Biochemist: The target is a beta/gamma crystallin from Rhodobacterales, with this sequence: MTPFQCTTFAAILIATPALAQNDVFYVSGAGDDYTIASNANGYVLTSRYPKARFVEAGADSRVVRGVETFYFGKDCDAFHDLFGNGTWGWANGGFGAEFDGFRLMFPRQELPEGPGLDCRW

The starting design is a 65-residue minibinder: MIIDEVLKDFMKDGKVYLLARKQDGKPALIILYDVENEDDAIEAEYTKYFISEKTLEELIRIASQ

Structure prediction before any mutation:
Amino acid sequence: MTPFQCTTFAAILIATPALAQNDVFYVSGAGDDYTIASNANGYVLTSRYPKARFVEAGADSRVVRGVETFYFGKDCDAFHDLFGNGTWGWANGGFGAEFDGFRLMFPRQELPEGPGLDCRW
Amino acid sequence: MIIDEVLKDFMKDGKVYLLARKQDGKPALIILYDVENEDDAIEAEYTKYFISEKTLEELIRIASQ
């Protein structure tokens, strides 16, 4: 008596599809994990774990903590609120972004489906 | 502006010690003086020391105990 084993199947279905899509991690050259989602404007890269950075600005120097987000735009532009504006694209078997004084690389990996696949570095 | 990656930090005797990597990947020890807490709410004087990879690994291990 349980032609509607929906409770068991529902729990399995909820966990399985969400985990498969949300648990795909891309690993940077520095060994940091990111999730990557796409939308009409490009890609949003979100660090798996909080990061910490020391911003050297003389008397305004500070430690900034939190999950980091990089934006890869469909015009091959890139953005990060500390590193500012940069560019992103394909590079030798992977993809990455270049900012002033910082490079984020994902060697031997492919972006998920989305815009911006023609960006060349 | 120079932005260093902080790998580990701890506070001792009114100072904050940052075990960090510079943008070029080289390890550094950054010491913030006269800090009331580890959050970035108060501007602080700092000194940066360049250290070896072995020293960075040892300090991270010690700070993680």
């Amino acid at each position: 008596m349980t032609p509607f084993q929906c409770t068991t199947f529902a729990a399995i279905l909820i966990a399985t599809p969400a985990l498969a899509q949300n648990d795909v991690f891309y690993v940077s050259g520095a060994g940091d994990d990111y999730t990557i989602a796409s939308n009409a404007n490009g890609y949003v890269l979100t660090s798996r774990y909080p990061k910490a950075r020391f911003v050297e600005a003389g008397a305004d120097s500070r430690v900034v903590r939190g999950v980091e987000t990089f934006y890869f735009g469909k015009d091959c532009d890139a953005f990060h609120d500390l590193f500012g504006n940069g560019t992103w694209g394909w590079a030798n078997g992977g993809f990455g972004a270049e900012f002033d004084g910082f490079r984020l690389m994902f060697p031997r990996q492919e972006l998920p489906e989305g815009p911006g696949l023609d960006c060349r570095w | 502006m120079i932005i260093d990656e902080v790998l580990k930090d701890f506070m001792k005797d009114g100072k904050v010690y940052l075990l960090a990597r510079k943008q070029d990947g080289k390890p550094a020890l950054i010491i913030l003086y006269d800090v009331e807490n580890e959050d970035d709410a108060i501007e602080a004087e700092y000194t940066k020391y360049f250290i070896s990879e072995k020293t960075l690994e040892e300090l991270i291990r010690i700070a993680s105990q």

Where do the two meet?

Structural biologist: Every structure and binding outcome here is computed, and nothing is measured. The binder's first strand pairs with the target strand running from K51 to E56. Binder V6, L18, I30, L32 and Y46 gather around target F54. Target L82, F83 and G101 lie to one side, and target S61, V63 and R65 to the other.

Biochemist: Suppose the binder takes L18F, Q23T, D40W and E43L. L18 rests against target F54 and V63, and Q23 hydrogen-bonds to the backbone of target G101. Loop residue D40 grazes target V63, while E43 grazes target A59 and S61. What happens?

Structural biologist: Binding is predicted to weaken, so the start remains the running best. This candidate cannot be placed reliably on the target, leaving no contacts to explain the loss.

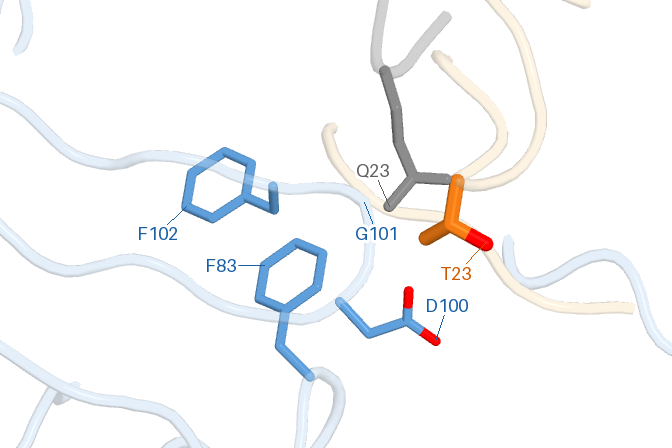
Binder edit Q23T is laid onto the earlier design's pose, with the old side chain gray, the new one orange, and target F83, D100, G101 and F102 blue. Each close-up shows one of several predicted models, with close polar atoms joined by dashes; the text counts only contacts that most of the models share.

Biochemist: Binder V6 pairs with the backbone of target A52 and touches target R53 and F54, while binder E43 is peripheral. Would V6I with E43G be preferred over the running best?

Structural biologist: No, neither is predicted to bind better. I6 reaches target V63 and G43 makes a backbone hydrogen bond with target S61, but binder L18 loses target V63. The gains and loss may cancel.

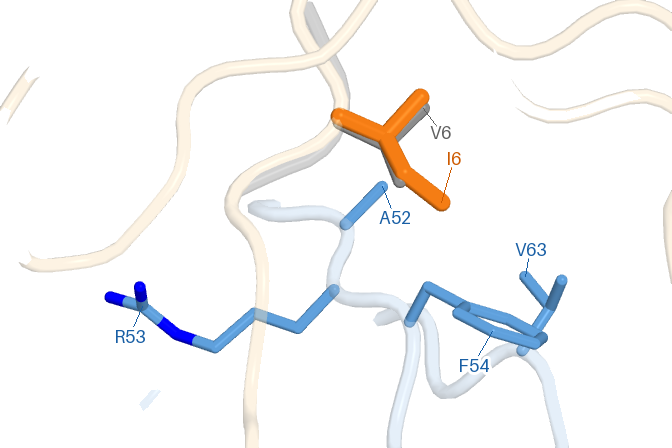
Binder edit V6I is shown with target A52, R53, F54 and V63.

Biochemist: Take I2T, V16S, Q23E and V35P. Binder I2 pairs with target E56 and Q23 meets target G101, while binder V16 and V35 have no lasting target contact. Does this candidate outperform the running best?

Structural biologist: No, it is predicted to do far worse, and no dependable binding arrangement emerges. Lost hydrophobic side chains or the proline could disturb the binder's fold, but no single edit can be blamed.

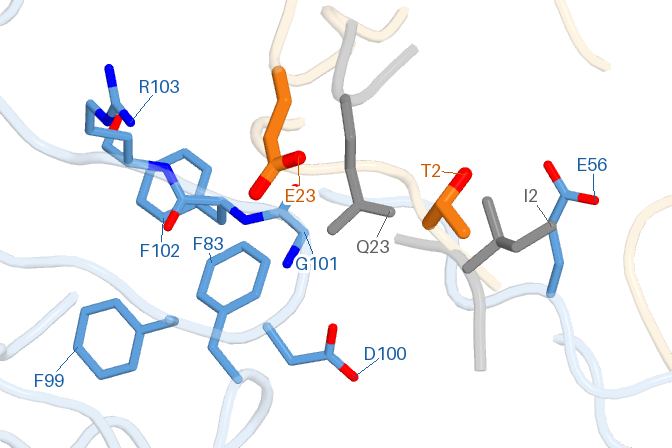
Binder edits I2T and Q23E are laid onto the earlier design's pose near target E56, F83, G101 and F102.

Biochemist: Does V16L alone strengthen binding? That valine, on the binder's second strand, has no consistent partner on the target.

Structural biologist: Yes, predicted binding strengthens greatly, and this becomes the running best. L16 only brushes target V63 and R65. Elsewhere, binder A41 gains a backbone hydrogen bond with target V63, and target E56 gains a salt bridge to binder K22 and packing from binder D4. The longer side chain may help settle its neighbours, since its own contacts hardly explain so large a gain.

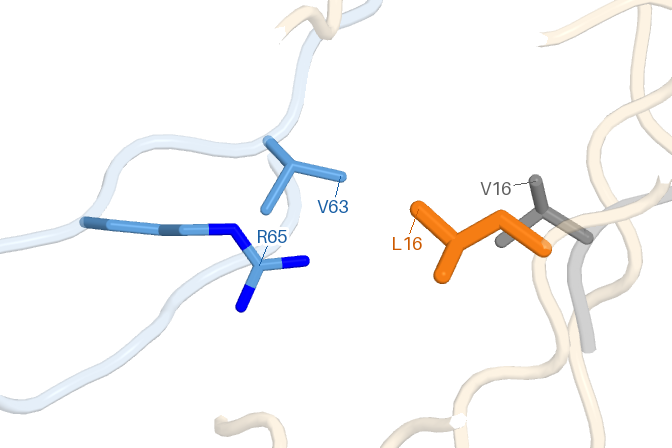
Binder edit V16L is shown with target V63 and R65.

Biochemist: Binder E43 now shares a backbone hydrogen bond with target S61 and sits near the like charge of target D60. Pick the word for E43L: stronger or weaker?

Structural biologist: Weaker, by prediction. Leucine lies against target F54 and S61, but the backbone bond goes, as do the contacts just gained by binder D4, K22 and A41. Disturbing the loop may cost more than relieving the repulsion saves.

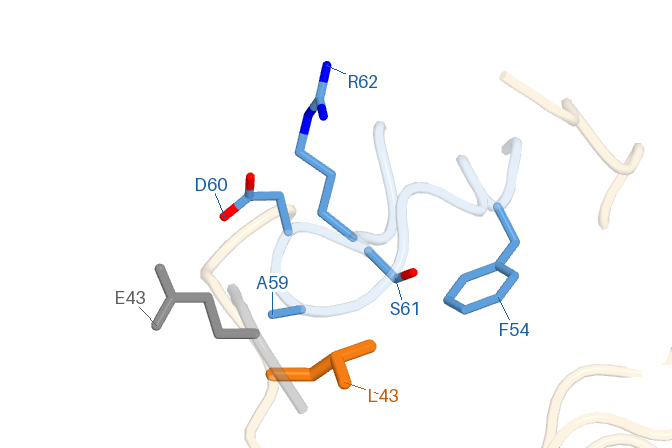
Binder edit E43L is shown with target F54, D60 and S61.

Biochemist: Imagine I2H, I3M, Y46V and K48N together. Binder I2 pairs with target E56, and I3 nestles against target R53, L82 and F83. On the binder's fourth strand, Y46 touches target F54 and S61, and K48 forms a salt bridge with target E56. What follows?

Structural biologist: Binding is expected to weaken sharply. H2 keeps only the backbone bond, M3 trades target R53 for V55, V46 loses target S61, and N48 offers a hydrogen bond in place of the salt bridge. Backbone bonds from binder A41 and E43 also disappear, so several losses probably add up.

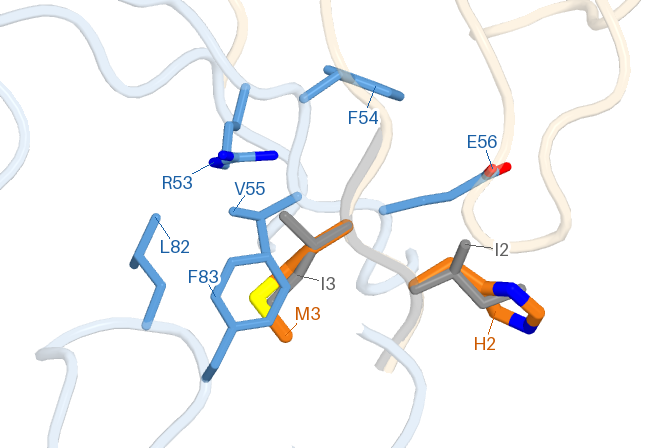
Binder edits I3M and I2H are shown with target R53, V55, E56, L82 and F83.

Biochemist: Binder D4 pairs with the backbone of target F54 and lies against the similarly charged target E56. Binder Y46 still touches target F54 and S61. Would D4I with Y46Q be preferred?

Structural biologist: No, the running best is predicted to bind far better. Both new residues touch target F54, and Q46 hydrogen-bonds to target S61. However, binder I2 and K22 lose contacts with target E56, and binder A41 loses its bond to target V63. Removing the repulsion apparently cannot compensate, though either edit could be responsible.

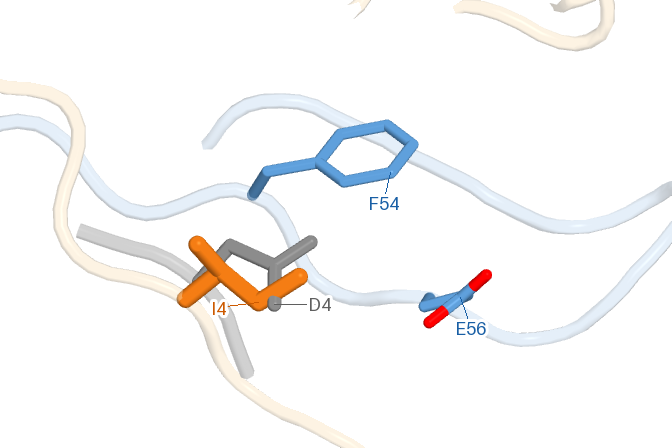
Binder edit D4I is shown with target F54 and E56.

Biochemist: D4Y replaces that same aspartate beside target E56, and K26R changes a third-strand residue with no regular target contact. Is it fair to say the pair outperforms the running best?

Structural biologist: Yes, it does in the predictions, and both edits carry forward. Y4 keeps the backbone pairing, lies against target F54 and E56, and hydrogen-bonds to the latter. R26 stays clear of the target. Exchanging a repelling charge for a ring with a hydrogen-bond donor is a plausible reason, although the edits are not separated.

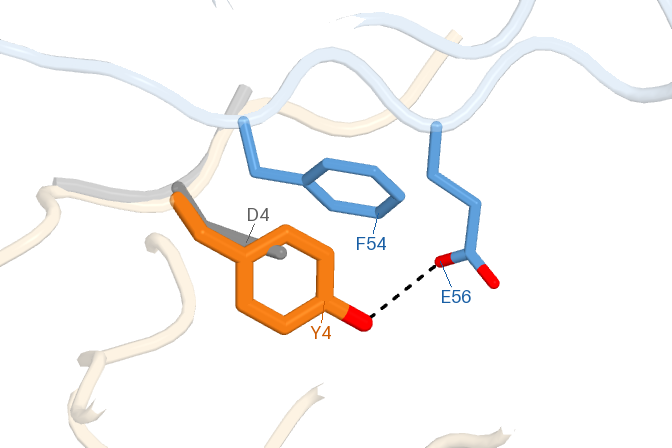
Binder edit D4Y is shown with target F54 and E56.

Biochemist: With binder Y4 on target F54 and E56, and binder L18 on target F54 and V63, does Y4N plus L18F strengthen binding?

Structural biologist: No, modelled binding gets weaker. N4 still hydrogen-bonds to target E56 and F18 keeps leucine's partners, but binder E43 and Y46 lose contacts with target S61. The missing ring at position 4 or the extra bulk at 18 could be the cause.

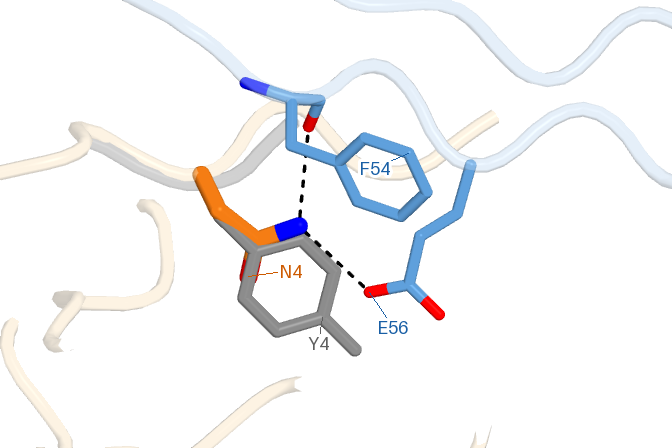
Binder edit Y4N is shown with target F54 and E56.

Biochemist: And L18M alone, replacing the leucine against target F54 and V63: stronger or weaker?

Structural biologist: Neither; predicted binding is about equal, so leucine stays. Methionine touches the same residues, and binder L32 gains contact with target F54. A flexible hydrophobic chain seems able to fill the same space.

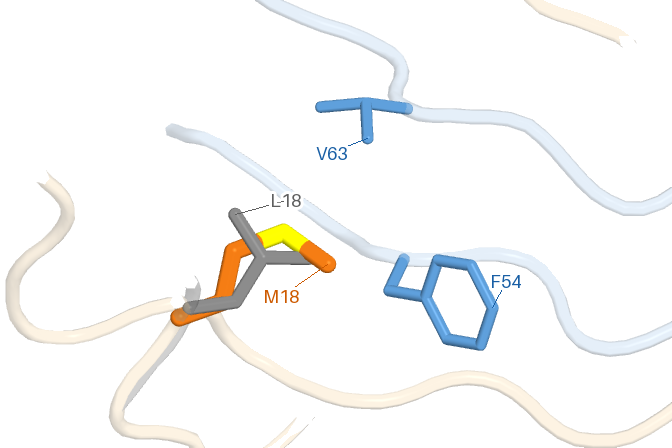
Binder edit L18M is shown with target F54 and V63.

Biochemist: Binder Y46 now touches target F54, E56 and S61, with a hydrogen bond to that glutamate. What would Y46H do?

Structural biologist: Little change is predicted, and tyrosine stays. Histidine loses target S61 but keeps the other packing and the hydrogen bond, suggesting that a smaller polar ring can do much the same job.

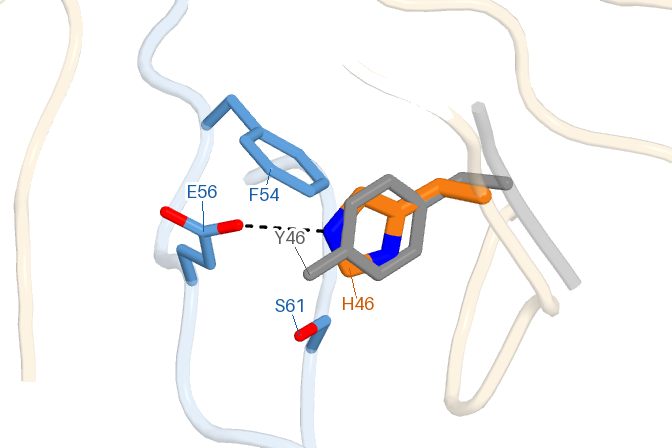
Binder edit Y46H is shown with target F54, E56 and S61.

Biochemist: D9, on the binder's first strand, forms a salt bridge with target R65. Would D9K be preferred?

Structural biologist: No, the running best is expected to bind better. Lysine puts a positive charge beside the arginine, and binder E38 stops packing against it. Turning attraction into repulsion is the likely cost.

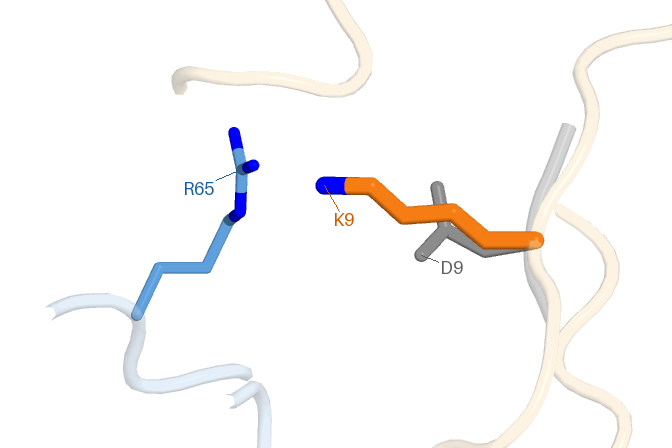
Binder edit D9K is shown with target R65.

Biochemist: Consider I3Y, E38P, D39E and E43G. Binder I3 touches target R53, L82 and F83. In the binder's loop, E38 has a salt bridge and a backbone hydrogen bond to target R65, D39 skims that arginine, and E43 pairs with target S61. Does this candidate outperform the running best?

Structural biologist: Yes, it is predicted to, and all four edits carry forward. Y3 spreads across target V55, L82, F83, G101 and F102. P38 keeps the backbone bond to target R65, while E39 adds its own and takes over the salt bridge. G43 loses its pairing, but binder D40 gains one with target V63. Fuller coverage of the hydrophobic patch and a rearranged loop may both contribute.

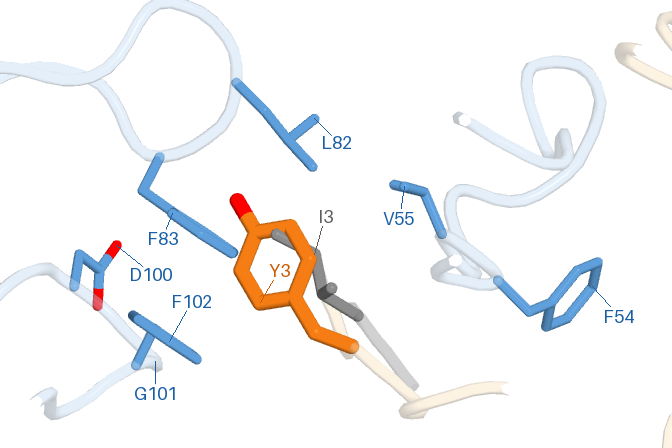
Binder edit I3Y is shown with target V55, L82, F83, G101 and F102.

Biochemist: Binder E5 forms a salt bridge with target K51, though it is near the acidic target D32. Binder L18 still touches target F54 and V63. Does E5S with L18H strengthen binding?

Structural biologist: No, predicted binding gets much weaker. S5 gives up the salt bridge for a hydrogen bond to target R53, and H18 loses target F54. Binder P38 and E39 also lose their backbone bonds to target R65. Both the missing charge pair and a polar ring in a hydrophobic cluster could hurt.

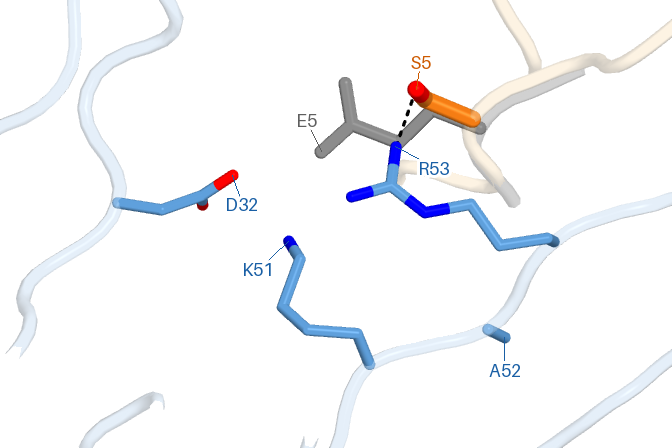
Binder edit E5S is shown with target D32, K51 and R53.

Biochemist: E5F alone also replaces the partner of target K51. Stronger or weaker?

Structural biologist: Weaker, as modelled. F5 lies against target R53, F83 and F102, but the salt bridge is gone, binder Y3 loses target G101, and binder Q23 loses target F102. The ring may compete with its neighbours for a surface they already cover.

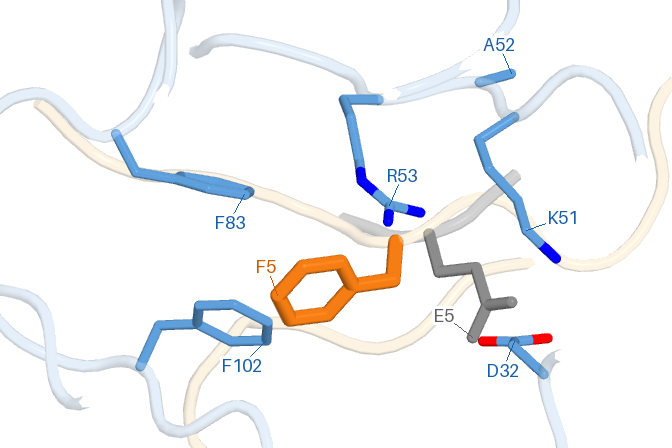
Binder edit E5F is shown with target K51, R53, F83 and F102.

Biochemist: Suppose D9W and Q23L go in together. Binder D9 has its salt bridge to target R65, and binder Q23 now rests on target F102. What happens?

Structural biologist: Binding is predicted to fall steeply. W9 scarcely reaches target R65, which also loses its bonds to the backbone of binder P38 and E39. L23 touches target F83 and F102. Loosening the network around the arginine probably contributes.

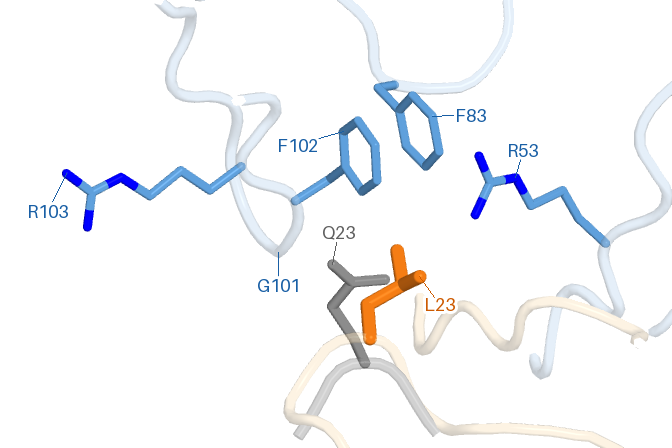
Binder edit Q23L is shown with target F83, G101 and F102.

Biochemist: Would Q23L by itself, replacing the glutamine on target F102, be preferred?

Structural biologist: No, the running best is predicted to bind better. The drop is smaller than with the pair, suggesting that D9W adds its own harm. Leucine still touches target F102, so the contacts do not explain this loss.

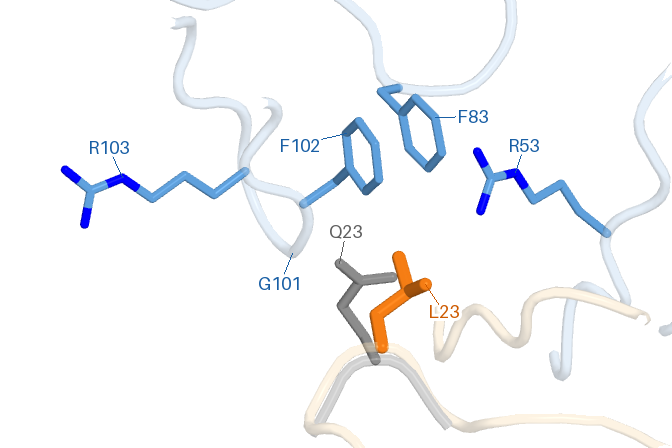
Binder edit Q23L is shown with target R53, F83, G101, F102 and R103.

Biochemist: Binder loop residue I42 leans on target R62. Does I42Y outperform the running best?

Structural biologist: No, predicted performance is on par, and isoleucine stays. Tyrosine keeps that contact and adds packing and a hydrogen bond with target D60. Perhaps these barely repay the cost of displacing water.

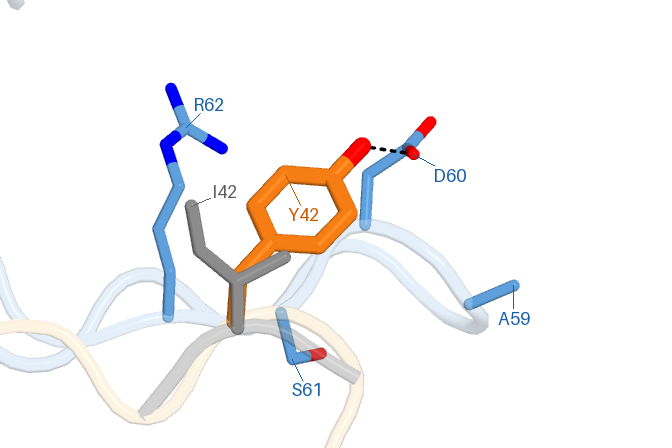
Binder edit I42Y is shown with target D60, S61 and R62.

Biochemist: Binder Y3 covers target V55, L82, F83, G101 and F102, while binder V6 touches target A52 and R53. Does Y3L with V6T strengthen binding?

Structural biologist: No, computed binding is far weaker. L3 reaches only target V55 and F83, and T6 keeps its pairing with target A52 but loses target R53. Thinner packing along the strand is the likely reason, with each edit's share unknown.

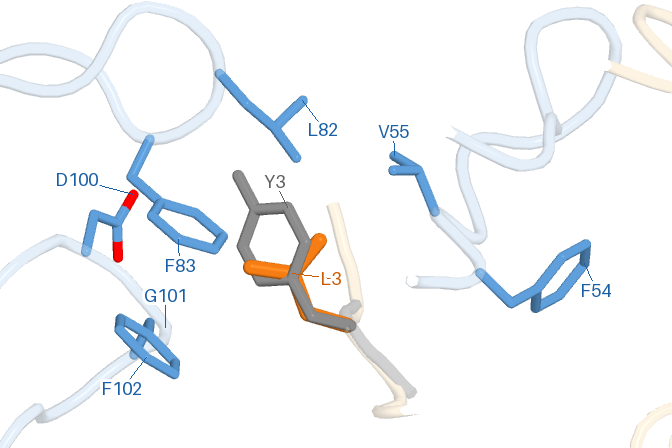
Binder edit Y3L is shown with target V55, L82, F83, G101 and F102.

Biochemist: Which design comes out best overall?

Structural biologist: The one carrying I3Y, D4Y, V16L, K26R, E38P, D39E and E43G, which is predicted to bind far better than the start and has a confidently modelled interface: MIYYEVLKDFMKDGKLYLLARKQDGRPALIILYDVENPEDAIGAEYTKYFISEKTLEELIRIASQ

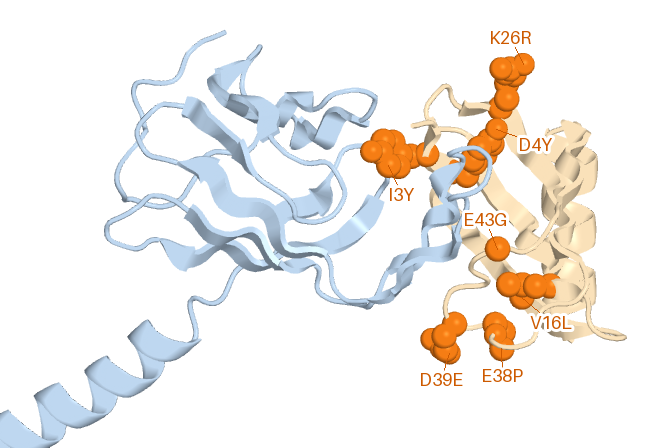
The final complex is shown with the target pale blue, the binder pale orange, and side chains that differ from the start as orange spheres.

Biochemist: So what does this target want from a binder?

Structural biologist: The predictions favor a strand whose positions 2, 4 and 6 pair with the backbone of target E56, F54 and A52. Tyrosine appears to suit binder position 3, over the patch around target F83, and position 4, beside target F54 and E56, though neither is tested alone. Target F54 is best surrounded by hydrophobic side chains, with leucine or methionine at binder 18 and a hydrogen-bonding ring at binder 46. Leucine at binder 16 gives the clearest single gain despite its slight contact.

They also favor matched charges: binder E5 with target K51, binder D9 and E39 with target R65, and binder K48 with target E56. They disfavor a positive charge at binder 9, phenylalanine at 5, and leucine at 23 or 43. Extra hydrophobic contact is a poor trade in these predictions when it costs a salt bridge or backbone pairing.